The target is a DUF433 domain-containing protein: MITRSPDIRGGRPRIAGTGVTVRRIVGWYKMGLSPEEIAEEIGHLTLAQVYAALAYYHANRDEIEQDMAQEDEAAEQLEQSHGHSR

The starting minibinder is: SRYLELILRSPRFERYVDIYFGNGSDYVREIERGKSPEEVERKLLSLFEKASSELIDKIMDVIEGVIRKSGLSSSDRRRAFSLSPKLQEIMHRR

Folding the sequences together gives this model.
Amino acid sequence: MITRSPDIRGGRPRIAGTGVTVRRIVGWYKMGLSPEEIAEEIGHLTLAQVYAALAYYHANRDEIEQDMAQEDEAAEQLEQSHGHSR
Amino acid sequence: SRYLELILRSPRFERYVDIYFGNGSDYVREIERGKSPEEVERKLLSLFEKASSELIDKIMDVIEGVIRKSGLSSSDRRRAFSLSPKLQEIMHRR
């Protein structure tokens, strides 16, 4: 149910058959959406797929947290560059 | 809504749109001149309909990062979150 492909989403774990990464689901969950709400908001996901992504996250927390932190740093660099815009 | 405006005025979001589409500052100027954030959102969604799924995914990363760093309450974050499901739906319809 969770898979990786080297040329899809940079090899990040995703729900098989979709383009939805585990990181995406975790981000929504951390914003306060329940698994049921996530499945409702993303109408093509089943609740089982959402729980599979969350289970993967809890089994691989360091990987997923590191990926999220890396994206935050990249976005911060863009913001600093924009703040020095000419 | 004001939560949508928070995203649309974000320097990170503006810079990202500018890099990939060349018109990020145009949308910010529309907001500054008093255009409704919902009108600007509709134009951006129309633009994003043409973007690759890989680019749309990166746009969602930026939006969610902005929300995560915003200091908003959990309830307000959910209200600000409305753009991401719309982007996910675009990718799904393909």

All structures and outcomes here come from computational prediction, not from measurement.

Q: The starting design is our first running best. Binder K69 grazes target D72, loop residue L72 has no steady partner, and H92 rests against target H44. Rank K69S/L72V/H92R against it: which binds more strongly?

A: The running best is predicted to bind far more strongly. The variant cannot be placed reliably on the target, so its contacts cannot tell us which substitution is responsible.

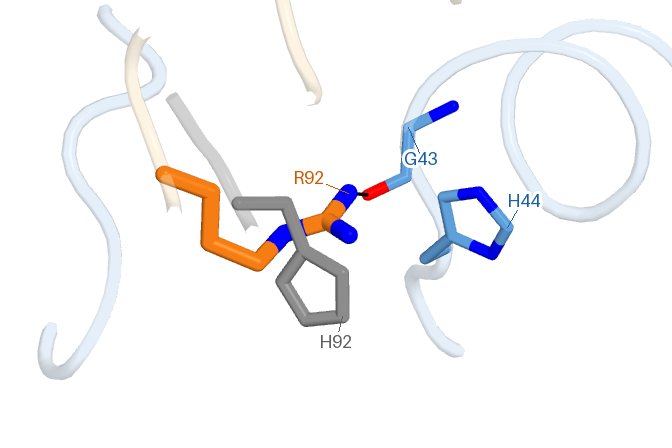
H92R near target G43 and H44, with the old side chain gray, the new one orange and target residues blue. The close-ups each come from a single predicted structure, whose polar contacts are dashed; only those that persist from model to model count as bonds in the text.

Q: Binder F81, in helix 6, nestles against target W28, M31 and L33. Is F81R positive, negative or null for affinity?

A: Negative, the prediction says. No dependable bound arrangement emerges, but a charged arginine probably suits this hydrophobic patch poorly.

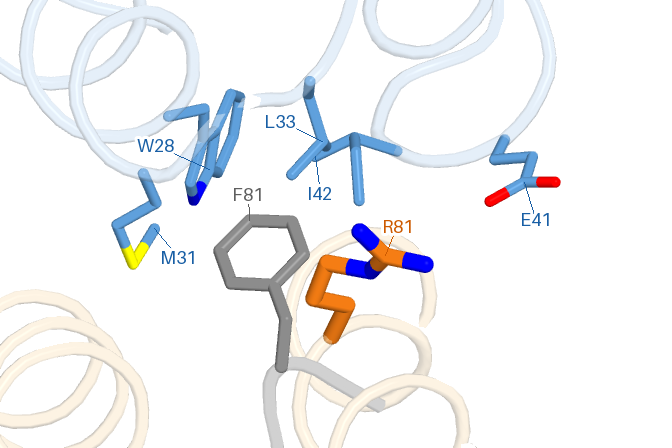
F81R beside target W28, M31 and L33.

Q: Binder R12, in helix 2, lies against target A75 and forms a salt bridge with E79, while binder H92 meets target H44. How would you describe the impact of R12W/H92T on binding?

A: Negative, as modelled. The variant's position on the target is uncertain, and either substitution could account for the decline.

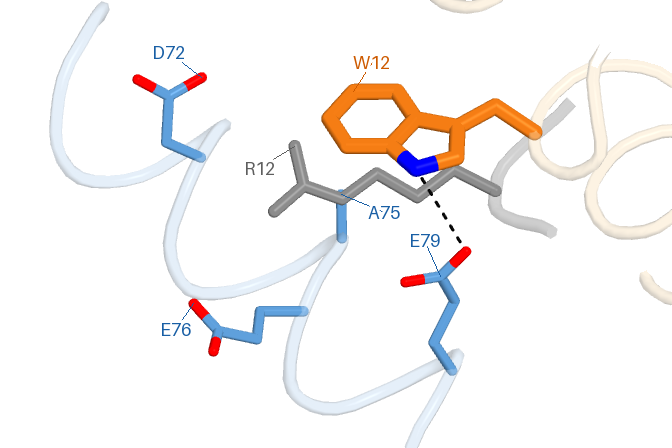
R12W near target A75, E76 and E79.

Q: Binder P85, in helix 6, touches target E41 and I42. Relative to the running best, is P85F a tighter or a looser binder?

A: Much tighter, by prediction, and it becomes the running best. F85 keeps both partners and also reaches target W28 and L33. The larger ring probably covers hydrophobic surface that proline leaves open, and removing proline may steady the helix. The gain comes despite losses elsewhere, including the salt bridge from binder R12 to target E79.

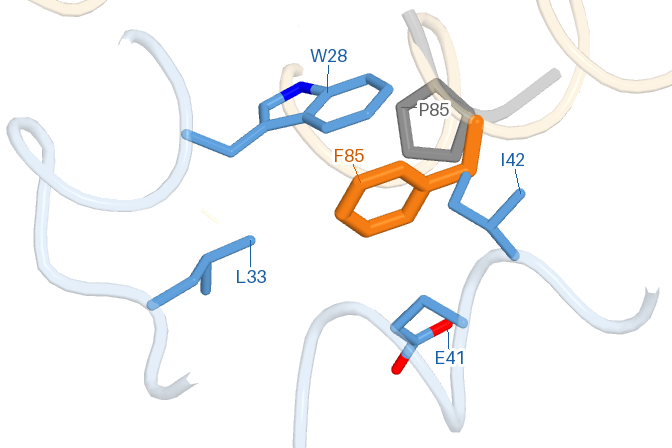
P85F among target W28, L33, E41 and I42.

Q: Binder R12 now rests on target A75. Binder D61, in helix 5, pairs with target R23 and R24 but sits against the like-charged E71. Does R12L/D61M make the binder less effective?

A: No, it is predicted to bind more effectively, and both substitutions carry forward. L12 spreads across target A75, L78 and E79, and binder I19 now meets L78 too. M61 gives up the salt bridges and stays against target E71. Better nonpolar packing along helix 2 is a plausible reason, though this variant cannot separate the two substitutions.

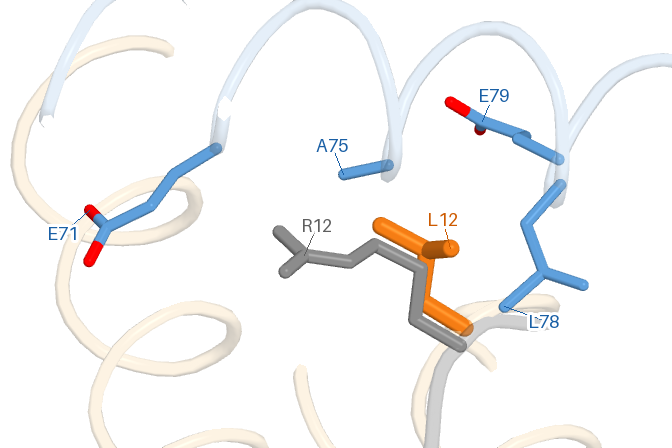
R12L alongside target A75, L78 and E79.

Q: Binder L6, in helix 1, makes no lasting target contact, S84 hydrogen-bonds to target W28, and H92 leans on target H44. Which ranks as the stronger binder, L6R/S84L/H92R or the running best?

A: The running best is computed to be stronger. R6 finds no partner, R92 stays on target H44, and L84 only brushes target W28, which also loses its contact with binder F81. Disturbance around W28 might contribute, but so might either arginine.

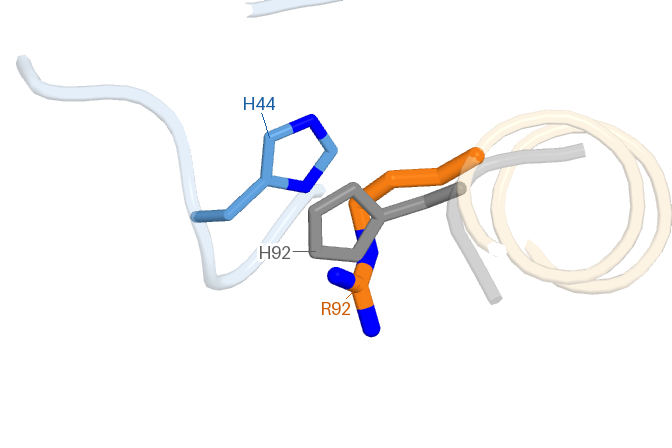
H92R next to target H44.

Q: Binder P11 skims target E79 and H82, R15 lies on target L78, and M61 touches target E71. Rate P11S/R15K/M61D for affinity: positive, negative or null?

A: Positive, in the prediction, so this is the new running best. S11 only grazes target E79, while K15 keeps the L78 contact and hydrogen-bonds to the target backbone at L78 and E79. D61 regains target R23 and R24, and salt bridges form from binder D57 to target R23 and from binder K58 to target E71. These polar contacts may explain the gain, although no single substitution can claim it.

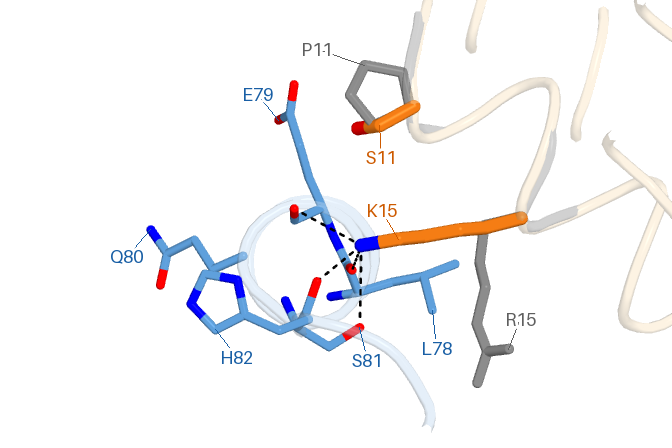
R15K and P11S near target L78, E79 and H82.

Q: Binder L12 covers target A75, L78 and E79. What impact on binding would you expect from L12R?

A: A negative one is predicted. R12 holds only A75, binder K15 loses its hydrogen bonds to the target backbone, and binder I19 leaves target L78. Leucine therefore seems to help seat this whole stretch of helix 2.

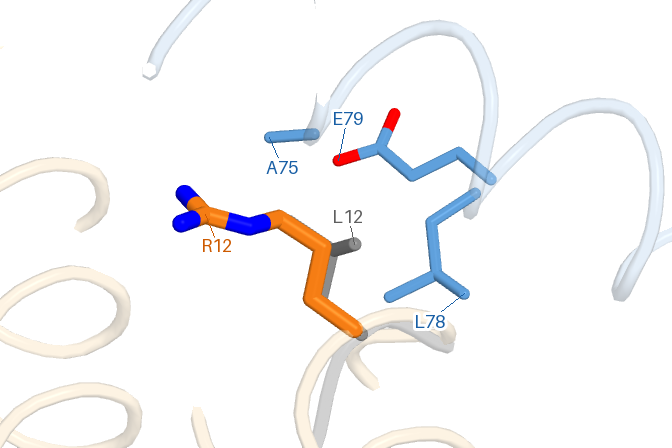
L12R with target A75, L78 and E79.

Q: Binder S84 now makes only glancing contact with target W28. Is S84L alone tighter or looser than the running best?

A: Neither; predicted affinity is about the same, and S84 stays. L84 is just as marginal, while target W28 loses binder F81 and gains a hydrogen bond from binder E64. The position appears tolerant, which casts suspicion on the arginines in L6R/S84L/H92R, although that background differs.

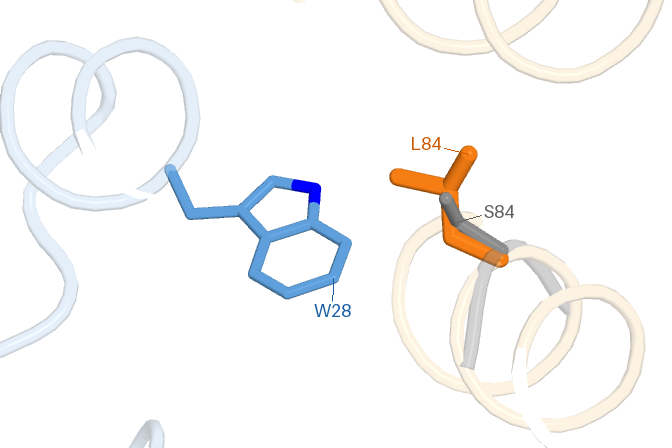
S84L beside target W28.

Q: Binder K15 hydrogen-bonds to the backbone of target L78 and E79, D61 pairs with target R23 and R24, and R68 rests on target M31. Does K15V/D61Q/R68F render the binder less effective?

A: Yes, far less effective, as computed. V15 touches target L78 and H82, Q61 hydrogen-bonds to the backbone of target E71, and F68 lies against target K30 and M31. Valine cannot supply lysine's side-chain hydrogen bonds, and neutral glutamine cannot form salt bridges. Those losses probably matter, but the blame cannot be divided.

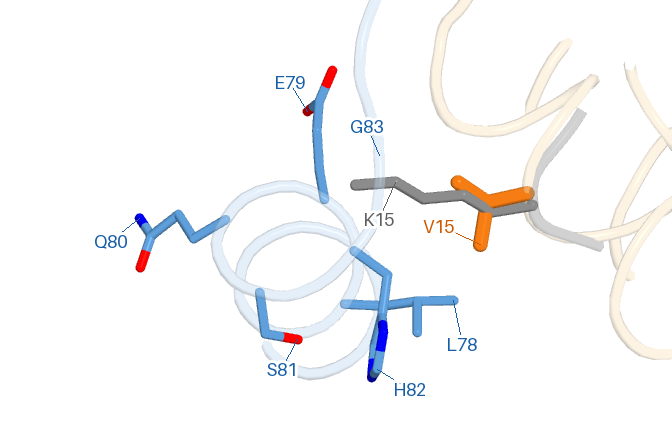
K15V near target L78, E79 and H82.

Q: Return to binder L12, on target A75, L78 and E79. Rank L12K against the running best: which binds more strongly?

A: The running best, by a wide predicted margin. K12 retains A75 and E79 but misses L78. Arginine misses it too, suggesting that hydrophobic contact with target L78 matters more here than a positive charge near E79.

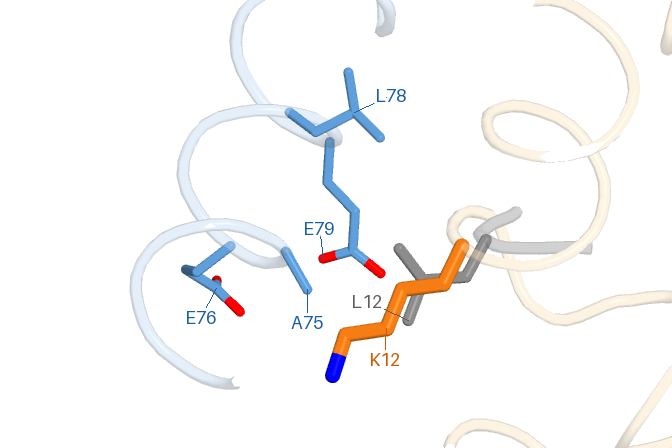
L12K alongside target A75, L78 and E79.

Q: Binder Q88, in helix 6, sits against target V20 and I42. Is Q88E positive, negative or null for affinity?

A: Essentially null, by prediction, so Q88 remains. E88 keeps the same partners, and binder M91 settles against target R9. Glutamate and glutamine are similar in shape, which may count for more here than charge.

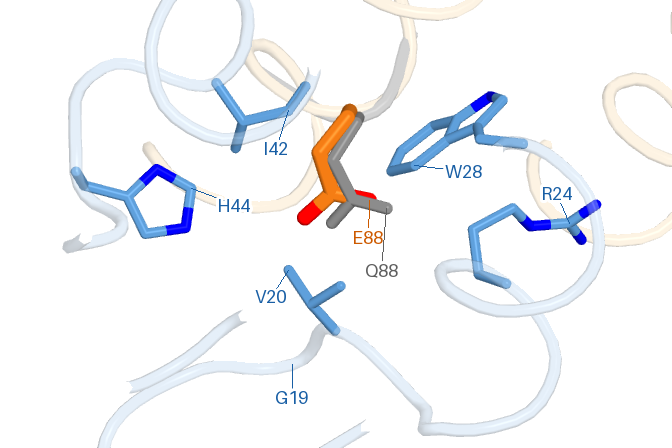
Q88E near target V20 and I42.

Q: Binder L12 contacts target A75, L78 and E79, R68 contacts target M31, and H92 contacts target H44. How would you describe the effect of L12F/R68Y/H92T on binding?

A: Strongly negative, as modelled. There is no trustworthy bound structure to explain why. Phenylalanine might be too bulky for leucine's site, but the other substitutions are equally open to suspicion.

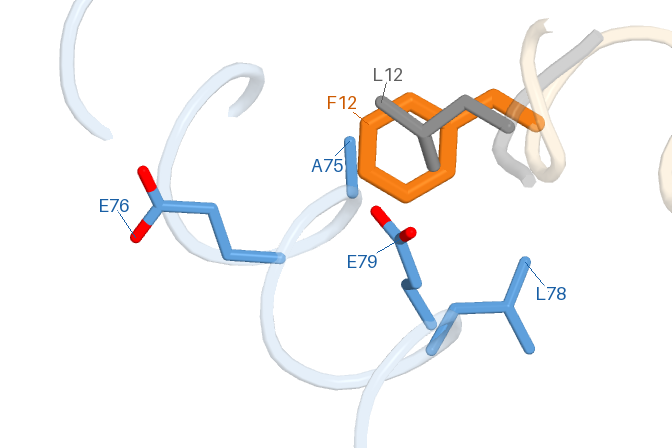
L12F beside target A75, L78 and E79.

Q: Binder K58 pairs with target E71, E64 pairs with target R24 and touches M31, and binder M91 brushes target R9. Relative to the running best, is K58R/E64S/M91W tighter or looser?

A: Looser, the prediction says. R58 keeps its salt bridge but approaches the like-charged target R23, S64 retains only target M31, and W91 meets target G19. A poorer charge match with the target's arginines is one possible cause.

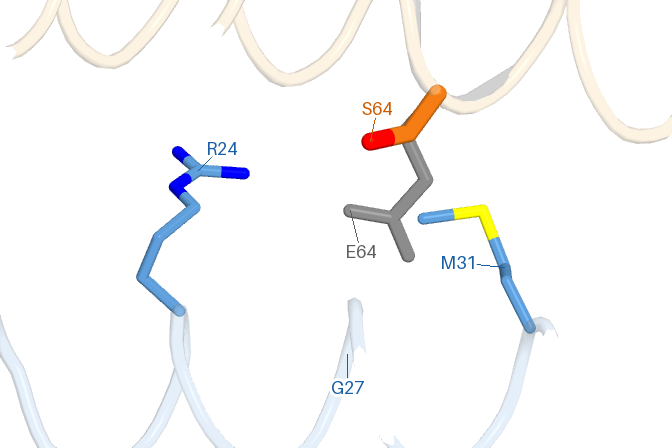
E64S with target R24, G27 and M31.

Q: Take binder M91 alone, lightly touching target R9. Does M91Y make binding less effective?

A: Yes, predicted binding is weaker. Y91 lies against target R9 and G19, so contact actually grows, and the contacts do not explain the decline.

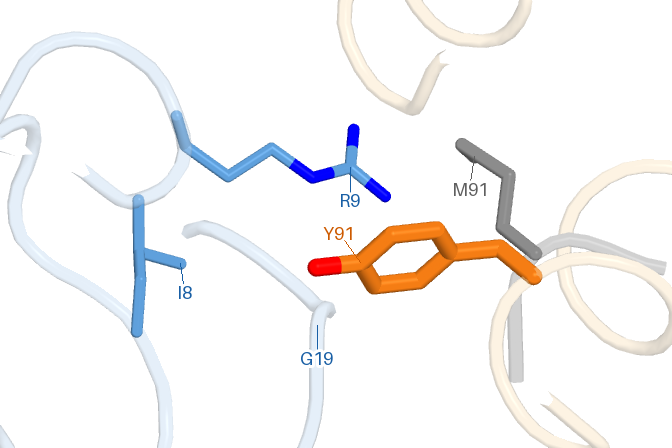
M91Y near target I8, R9 and G19.

Q: Binder E64 forms a salt bridge with target R24, and both E64 and R68 touch target M31. Which ranks as the stronger binder, E64Y/R68A or the running best?

A: The running best is predicted to be far stronger. Y64 spans target R24, G27, W28 and M31 and hydrogen-bonds to W28, while A68 has no steady partner. The ring's wider reach apparently fails to repay the loss of the salt bridge, the R68 contact, or both.

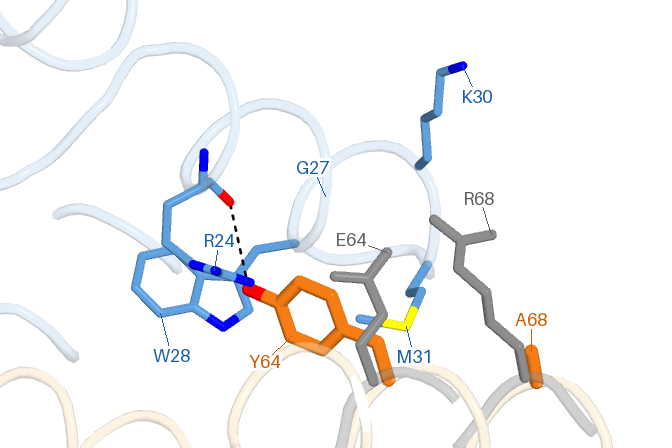
E64Y/R68A among target R24, G27, W28 and M31.

The best design overall carries P11S/R12L/R15K/P85F and is predicted to bind far better than the start: SRYLELILRSSLFEKYVDIYFGNGSDYVREIERGKSPEEVERKLLSLFEKASSELIDKIMDVIEGVIRKSGLSSSDRRRAFSLSFKLQEIMHRR

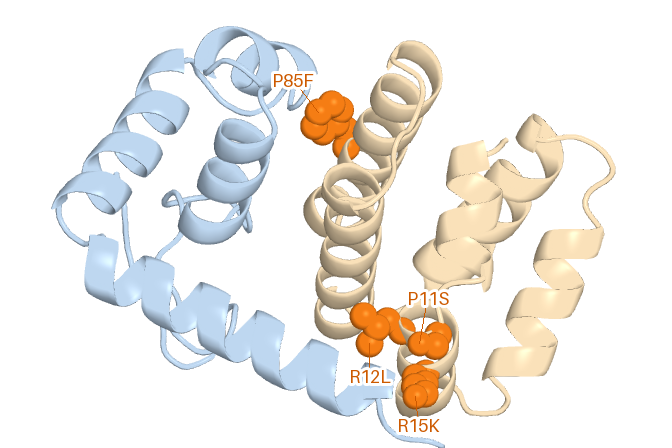
The final complex, with the target pale blue, the binder pale orange and side chains that differ from the start as orange spheres.

So what does this target want? The predictions favor hydrophobic side chains on two patches. Binder F81 and F85 cover target W28 and L33, extending to M31 and I42 respectively. Binder L12, Y16 and I19 gather around target L78, with binder K15 hydrogen-bonding to the nearby backbone.

Along helix 5, the favored design matches charges: acidic binder D57, D61 and E64 face the target's R23 and R24, and binder K58 faces target E71. Binder positions 84 and 88 tolerate the substitutions tried.

The predictions disfavor a positive charge at binder position 12 or 81, and tyrosine at 91. Variants replacing binder E64, R68 or H92 also fare worse, though always alongside other substitutions, so keeping those residues is prudent rather than proven necessary.